Antibody recognition of a putative gamma-glutamylcyclotransferase

The target was a putative gamma-glutamylcyclotransferase, or possibly one domain of it, with this sequence: MNRLFVYGTLCPNRENAHILGEIGGEWQQAFVHGTVHILDWGPDQGLPAIVLNEADPLVEGYLFSTEKLEQNWQMLDDFEGMQYQRAIVDVTLATGETIQAWTYVMKACDSNH

Its site combined loops and short helical stretches, where aromatic side chains lay among acidic ones. The binder was an antibody Fv that began as: VH: QVQLQESGPGLVKPSETLSLTCTVSGFSHSSGSIHWVRQAPGKGLEWLGVINYKGHTAYNTPFTSRLTISVDTSKNQFSLKLSSVTAADTAVYYCARQEGRTFDHWGQGTLVTVSS VL: EIVLTQSPDFQSVTPKEKVTITCRASQSVFNYLHWYQQKPDQSPKLLIKHASELASGIPSRFSGSGSGTDFTLTINSLEAEDAATYYCQQSRNWPITFGQGTKLEIK

Backbone model:
Amino acid sequence: MNRLFVYGTLCPNRENAHILGEIGGEWQQAFVHGTVHILDWGPDQGLPAIVLNEADPLVEGYLFSTEKLEQNWQMLDDFEGMQYQRAIVDVTLATGETIQAWTYVMKACDSNH
Amino acid sequence: QVQLQESGPGLVKPSETLSLTCTVSGFSHSSGSIHWVRQAPGKGLEWLGVINYKGHTAYNTPFTSRLTISVDTSKNQFSLKLSSVTAADTAVYYCARQEGRTFDHWGQGTLVTVSS
Amino acid sequence: EIVLTQSPDFQSVTPKEKVTITCRASQSVFNYLHWYQQKPDQSPKLLIKHASELASGIPSRFSGSGSGTDFTLTINSLEAEDAATYYCQQSRNWPITFGQGTKLEIK
Repeated sequence: MNRLFVYGTLCPNRENAHILGEIGGEWQQAFVHGTVHILDWGPDQGLPAIVLNEADPLVEGYLFSTEKLEQNWQMLDDFEGMQYQRAIVDVTLATGETIQAWTYVMKACDSNH
Repeated sequence: QVQLQESGPGLVKPSETLSLTCTVSGFSHSSGSIHWVRQAPGKGLEWLGVINYKGHTAYNTPFTSRLTISVDTSKNQFSLKLSSVTAADTAVYYCARQEGRTFDHWGQGTLVTVSS
Repeated sequence: EIVLTQSPDFQSVTPKEKVTITCRASQSVFNYLHWYQQKPDQSPKLLIKHASELASGIPSRFSGSGSGTDFTLTINSLEAEDAATYYCQQSRNWPITFGQGTKLEIK
């Protein structure tokens, strides 16, 4: 699966947009059901972390697509670090169409103690 | 504006407990985290640990058995206790506030000498 | 633990010269590398954040560059008040770690 949904600093025109920019790929507006929390602990304190839930409202973000993701997952996992976990999500496109992608979510257990 | 000030005894005997307080003023205790960093004379900076206003702590590995960091949110005071000290614990001790990913404000530091 | 190694340990410098200090990380820290200045008997002061962003109030003669594992602090046209020890610090992972320091002296 060669798609990544982003909703934080990896987004276009954000602090870490260069990470995905150096890979290169296609961007489109997208949405997922969930709740964004601001981490209050750990190396990534202050950053957004989503908890996915189909019953929650839509969260706006971007879908990044490229076959080059296949050789970049380890680097992206390392970039996101111990407080995030990669998960599969149903993404809603601006067209209303639903497609699957990876996204980085808040870890289910305490990621820093 | 944010200000931090370390306080505590400047001399501690070997095997006893070093106890310091960091008083923070100029912002709400509901945000940010306070780190403790020390510097042995003529040496570099060594991170000891961190606490947030909710009392969550993390300690650098060598100190996990000896170090306790705590907070009194009603006084905006953060405490450090380091037990079983030796001469190797002689250092200037700083508290620092984390904003984002950096230490944007530091206290002036307080020298603690471990000597008989 | 991420080890940061600075070079040089010491440098004696003449005012108006360009000074370059390097920091190498034992693994990628991306751009989560920051620089501090510490003058004698003072606490550290933030100079550069995220490899290249000047902290508030820092003179433009200071600049930072690099990403991943190799980083550089540059002082263009050194001034006498820049005599200090400089530290790099990574914030990618806990424990927070610092480089061993680079001391700059005038003359």

Heavy- and light-chain residues carry the prefixes H: and L:, target residues carry none, and numbering is sequential along each chain. All structures and outcomes here are a model's predictions, unverified by measurement.

At the start, CDR-H2, CDR-H3 and CDR-L3 gathered around the target loop from Asp40 to Asp44, while CDR-L1 lay against the helical residues Met75, Asp78 and Phe79.

The first candidate, L:Ala55Glu, changed a CDR-L2 residue with no lasting target contact. With the mutation in place, the antibody was predicted to bind about as before. The glutamate likewise found no partner and was not kept.

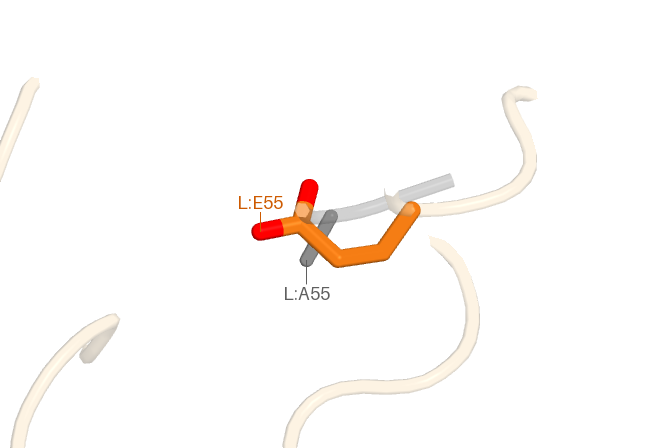
L:Ala55Glu is shown with the old side chain gray and the new one orange; target residues, blue in close-ups, are too distant to appear. In every panel, a dashed line is a polar contact in that particular model; a bond that most other predictions lack is treated as absent in the text.

H:Ala58Glu replaced a CDR-H2 alanine that grazed Trp41. Predicted affinity went up, and the mutation was carried forward. The glutamate still only grazed Trp41, while the backbone of H:Ser31 gained a hydrogen bond to Gln45. The local contacts did not explain the improvement.

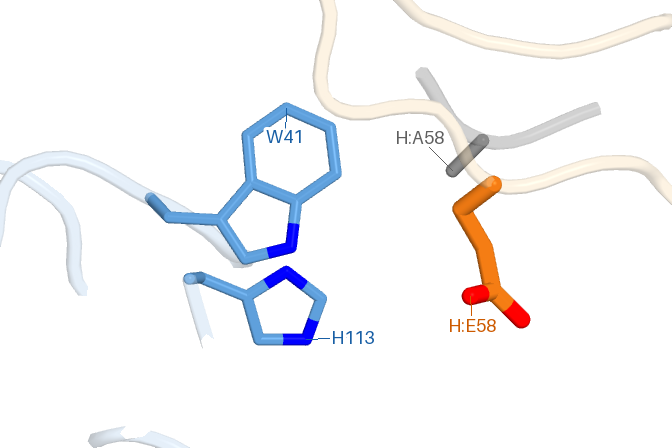
H:Ala58Glu is shown with Trp41 and His113.

L:Arg92Leu removed a CDR-L3 arginine that formed a salt bridge with Asp44 and a hydrogen bond to the Glu80 backbone. The computed change in binding was a decrease, so arginine stayed. Leucine only brushed Pro43, Asp78 and Phe79, and new heavy-chain contacts with Trp41 and Gly42 did not compensate. This acidic region probably preferred a positively charged hydrogen-bond donor.

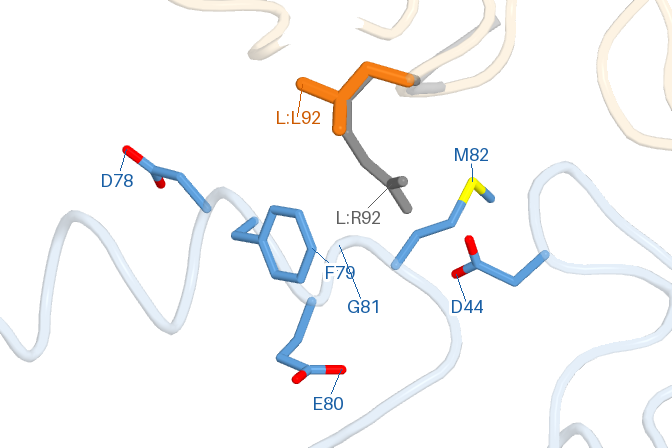
L:Arg92Leu is shown with Asp44 and the stretch from Asp78 to Met82.

L:Phe30Lys altered the CDR-L1 ring that rested on Met75, Asp78 and Phe79. Compared with the best design so far, it produced far looser predicted binding and was dropped. The model could not place the antibody reliably. A flexible, charged chain was presumably a poor substitute for a broad nonpolar face, even beside Asp78.

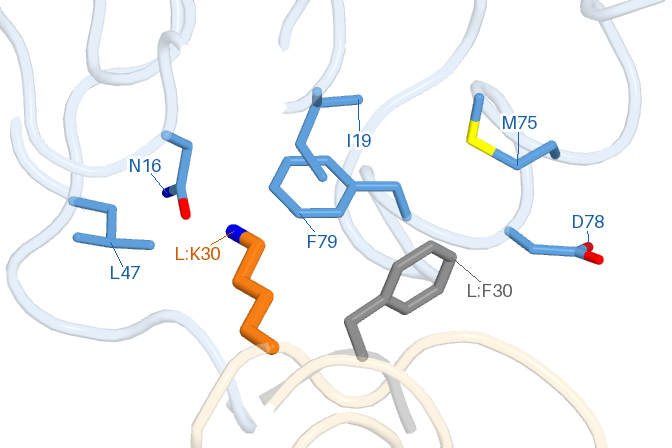
L:Phe30Lys is shown with neighbors including Ile19, Met75, Asp78 and Phe79.

L:Phe30Leu exchanged the same ring for a branched aliphatic group. The modelled interface was much less stable, and phenylalanine remained. Again no dependable pose emerged. Hydrophobicity alone seemed insufficient, suggesting that the helical patch needed the size or flatness of a ring.

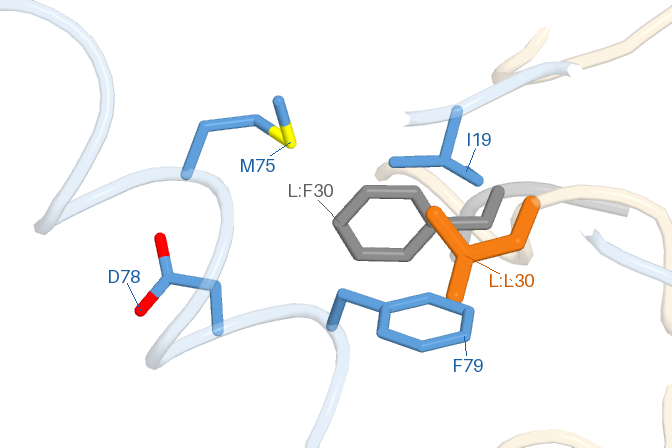
L:Phe30Leu is shown with Ile19, Met75, Asp78 and Phe79.

H:His56Glu/L:Phe30Tyr added a hydroxyl to that ring and replaced a CDR-H2 histidine lying against Trp41 and His113. With both mutations, the antibody was predicted to bind more loosely, and the pair was set aside. Tyrosine touched Asp78 and Phe79 but not Met75, and L:Arg92 lost its bond to Glu80. The glutamate still met Trp41 but sat near Asp40. Repulsion between like charges was a plausible cause, though neither mutation was isolated.

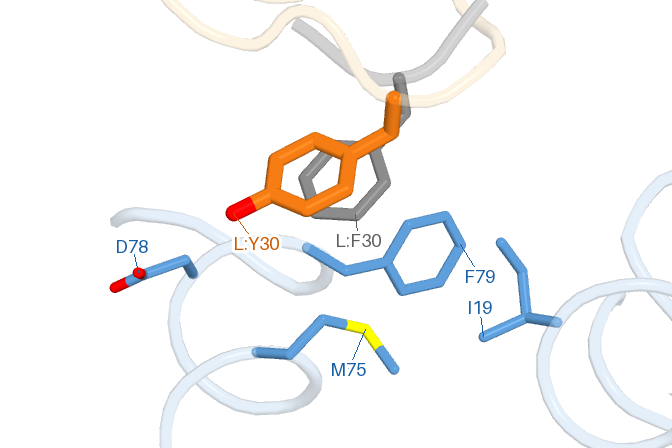
L:Phe30Tyr is shown with Ile19, Met75, Asp78 and Phe79.

H:Ser33Leu changed a CDR-H1 serine that hydrogen-bonded to Gln45. Predicted affinity rose, making this the best design so far. Leucine nestled against both Trp41 and Gln45, while L:Arg92 traded its links to Asp44 and Glu80 for a hydrogen bond to the Asp78 backbone. Covering more of the tryptophan probably outweighed the loss of the serine's bond.

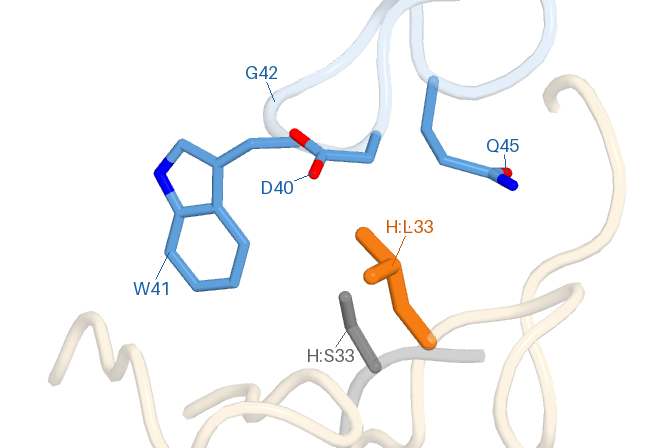
H:Ser33Leu is shown with Asp40, Trp41, Gly42 and Gln45.

L:Asn93Ser shortened a CDR-L3 residue that brushed Pro43. Computed binding showed essentially no change, and asparagine was retained. Serine touched Pro43 just as lightly, and a new hydrogen bond from L:Tyr32 to Asn16 brought no evident benefit.

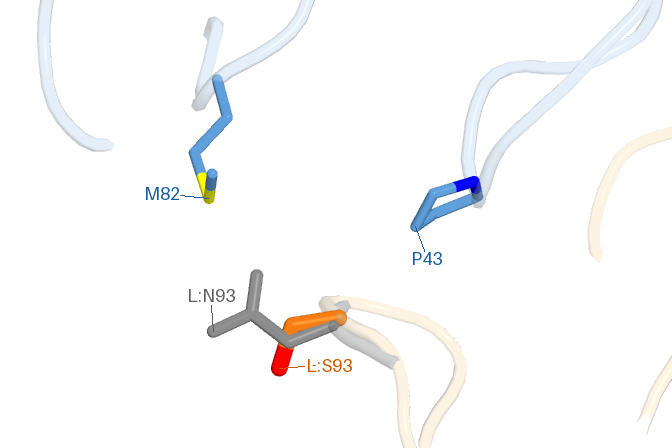
L:Asn93Ser is shown with Pro43 and Met82.

L:Ala55Glu was then tried in the updated antibody, where the alanine still lay clear of the target. Against the best design so far, it gave equivalent predicted binding and was left out. The glutamate remained out of reach, although the bond between L:Tyr32 and Asn16 appeared here too.

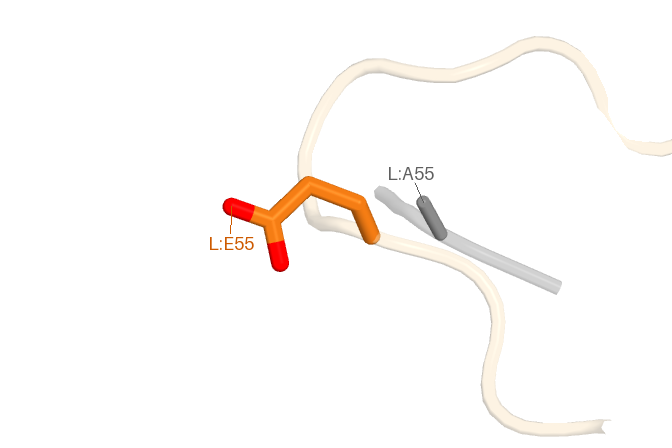
L:Ala55Glu is shown with no target residue near enough to draw.

H:Ser31Leu replaced a CDR-H1 serine whose backbone bonded to Gln45. The modelled interface was plausibly as stable as before, and serine stayed. Leucine made no persistent contact, but the backbone of H:Gly100 took up a hydrogen bond to Gln45, perhaps offsetting the loss.

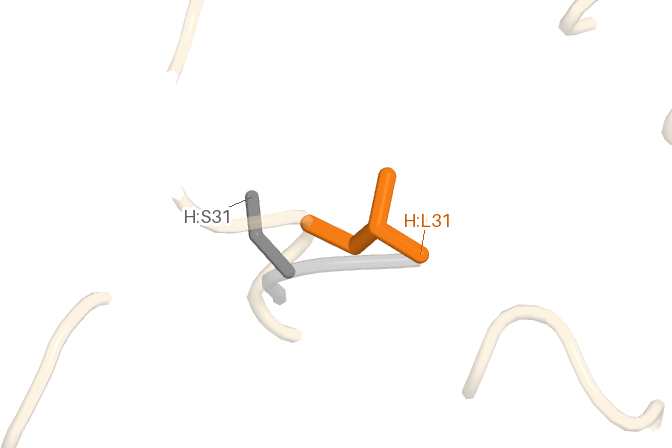
H:Ser31Leu is shown with no target residue in drawing range.

H:Asn52Met/H:Glu99Lys changed a CDR-H2 asparagine resting on Trp41 and a CDR-H3 glutamate at the edge of Gln45. Once both were introduced, the antibody was expected to bind far more loosely, and they were discarded. No trustworthy pose remained. Crowding beside Trp41, the charge reversal, or both could have been responsible.

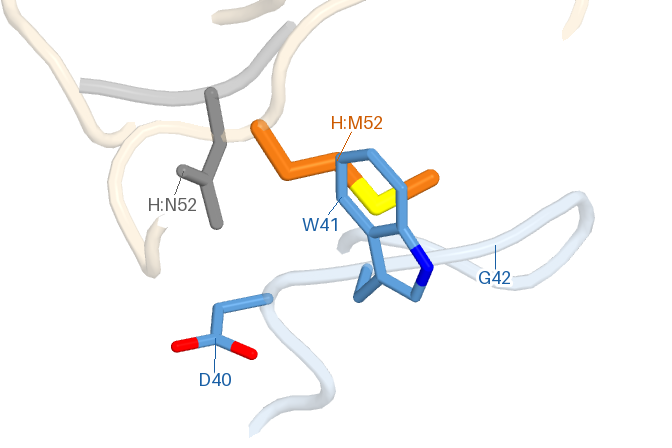
H:Asn52Met, laid onto the earlier design's pose, is shown with Asp40, Trp41 and Gly42.

H:Ser31Asp/H:His56Phe revisited the serine bonded to Gln45 and the histidine against Trp41. Predicted affinity stayed about the same, and neither was kept. Aspartate preserved the backbone bond, while phenylalanine spread across Trp41, Asn112 and His113. The wider contact brought no net advantage in this pairing.

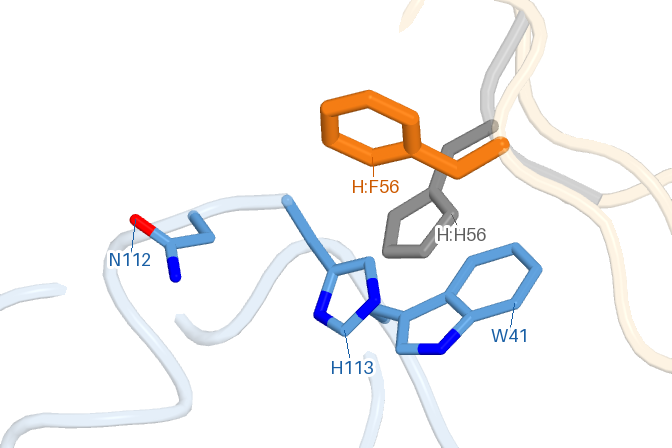
H:His56Phe is shown with Trp41, Asn112 and His113.

L:Phe30Tyr/L:Ser91Ala altered the ring then lying on Asp78 and Phe79, together with a CDR-L3 serine that skimmed Pro43. The computed change in binding was an increase, and both mutations were carried forward. Tyrosine preserved the packing and added a hydrogen bond to the Phe79 backbone, alanine still skimmed Pro43, and the H:Gly100 backbone bonded to Gln45. The hydroxyl may have helped, but its share could not be separated from the alanine's, and tyrosine had earlier belonged to an unfavorable pair.

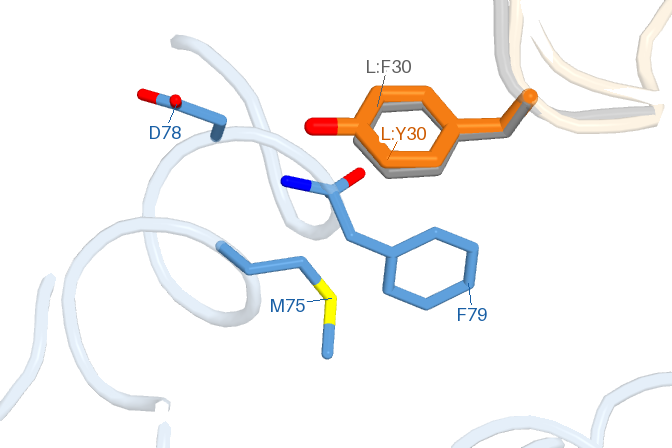
L:Phe30Tyr is shown with Met75, Asp78 and Phe79.

H:Glu99Asn/L:Tyr32Val replaced the glutamate bordering Gln45 and a CDR-L1 tyrosine pressed against Phe79. Relative to the best design so far, the pair produced looser predicted binding and was rejected. Asparagine still grazed Gln45, but valine lost steady contact with the target. H:Arg101 exchanged packing against Pro43 for Leu47, and H:Glu58 no longer rested on Trp41. Uncovering Phe79 was a likely cost, although the heavy-chain mutation may have contributed.

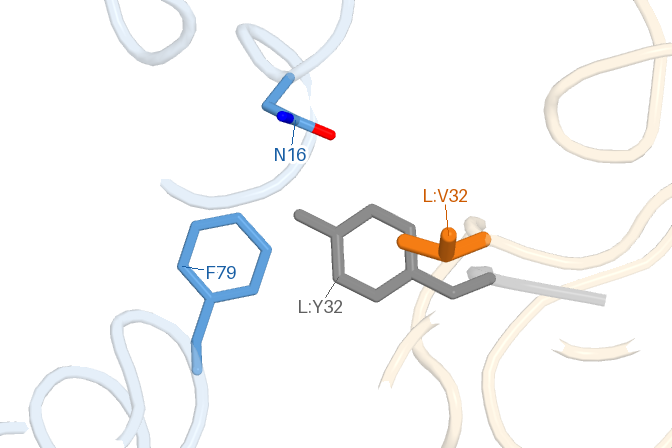
L:Tyr32Val is shown with Asn16 and Phe79.

L:Trp94Phe reduced the CDR-L3 ring that covered Trp41, Gly42 and Pro43. The modelled interface appeared about as stable as before, so the best design so far stood. Phenylalanine covered the same residues, and H:Asn52 regained a hydrogen bond to the Asp40 backbone. The smaller ring was apparently sufficient.

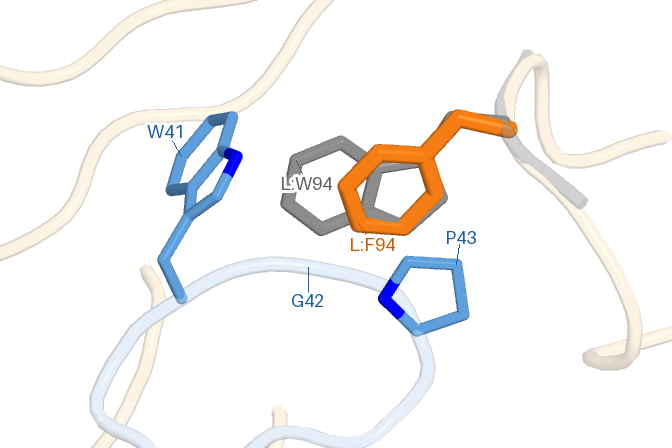
L:Trp94Phe is shown with Trp41, Gly42 and Pro43.

L:Arg92Lys/L:Trp94Phe combined that exchange with replacement of the arginine bonded to the Asp78 backbone. With both in place, the antibody was predicted to bind more tightly, and the pair was kept. Lysine held the same bond and also leaned on Phe79, while phenylalanine maintained the loop contacts. H:Leu33 reached Gly42, and H:Asn52 again bonded to Asp40. Because L:Trp94Phe alone had been neutral, the gain probably came from lysine, by itself or in concert with the smaller ring.

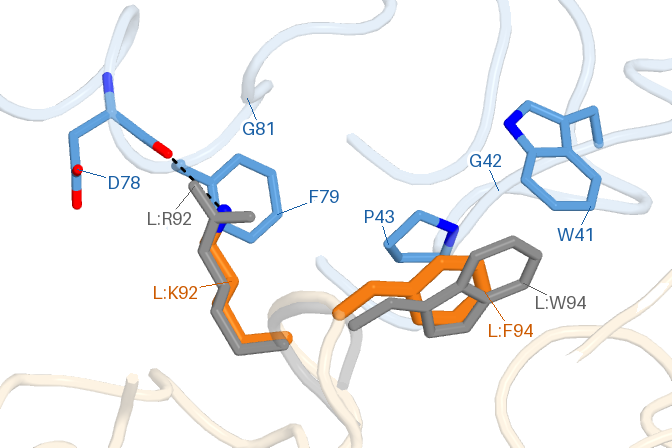
L:Arg92Lys/L:Trp94Phe is shown with Trp41, Gly42, Pro43, Asp78, Phe79 and Gly81.

L:Tyr32Phe removed the hydroxyl from a residue that now bonded to Asn16 as well as touching Phe79. Predicted affinity was essentially unchanged, and tyrosine stayed. Phenylalanine lost the hydrogen bond but kept the packing, suggesting that the ring mattered more than its hydroxyl.

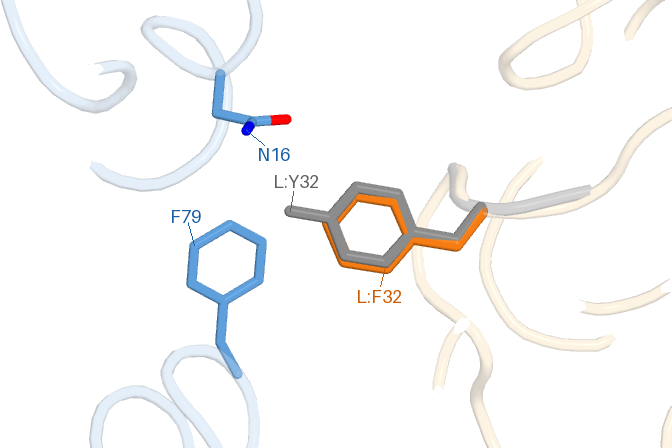
L:Tyr32Phe is shown with Asn16 and Phe79.

The best design overall carried H:Ser33Leu/H:Ala58Glu and L:Phe30Tyr/L:Ser91Ala/L:Arg92Lys/L:Trp94Phe. It had a confidently modelled interface and was predicted to bind far better than the starting antibody. Its sequence was: VH: QVQLQESGPGLVKPSETLSLTCTVSGFSHSSGLIHWVRQAPGKGLEWLGVINYKGHTEYNTPFTSRLTISVDTSKNQFSLKLSSVTAADTAVYYCARQEGRTFDHWGQGTLVTVSS VL: EIVLTQSPDFQSVTPKEKVTITCRASQSVYNYLHWYQQKPDQSPKLLIKHASELASGIPSRFSGSGSGTDFTLTINSLEAEDAATYYCQQAKNFPITFGQGTKLEIK

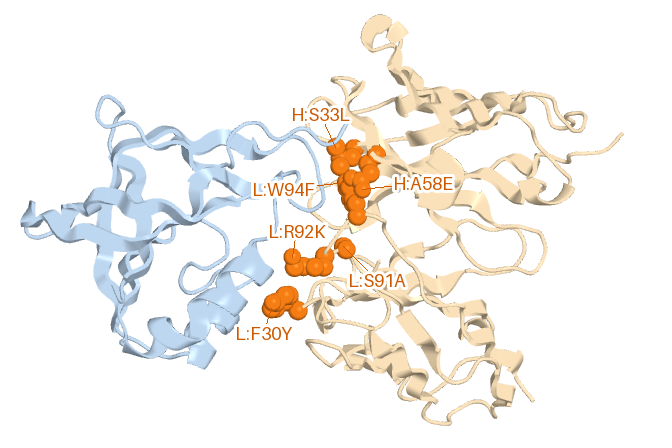
The whole final complex is shown with the target pale blue, the binder pale orange and side chains that differ from the start as orange spheres.

The predictions favored close packing around two target aromatics, Trp41 and Phe79. Around Trp41, they preferred leucine to serine at H:33 and accepted either phenylalanine or tryptophan at L:94, with H:Val50, H:Asn52 and H:His56 adding to the enclosure. Glutamate at H:58 was also favored, for unclear reasons. Salt bridges from H:Lys54 to Asp40 and from H:Arg101 to Asp44 matched the loop's charge, though neither was tested by mutation.

Around Phe79, the predictions favored aromatic rings at L:30 and L:32 and a long, positively charged hydrogen-bond donor at L:92, with lysine doing best alongside L:Phe94. They argued strongly against lysine or leucine at L:30, and also against leucine at L:92. Paired mutations gave less certain warnings against an acid at H:56, valine at L:32, methionine at H:52 and replacement of H:Glu99. The mutations tried at H:31, L:55 and L:93 offered no predicted gain.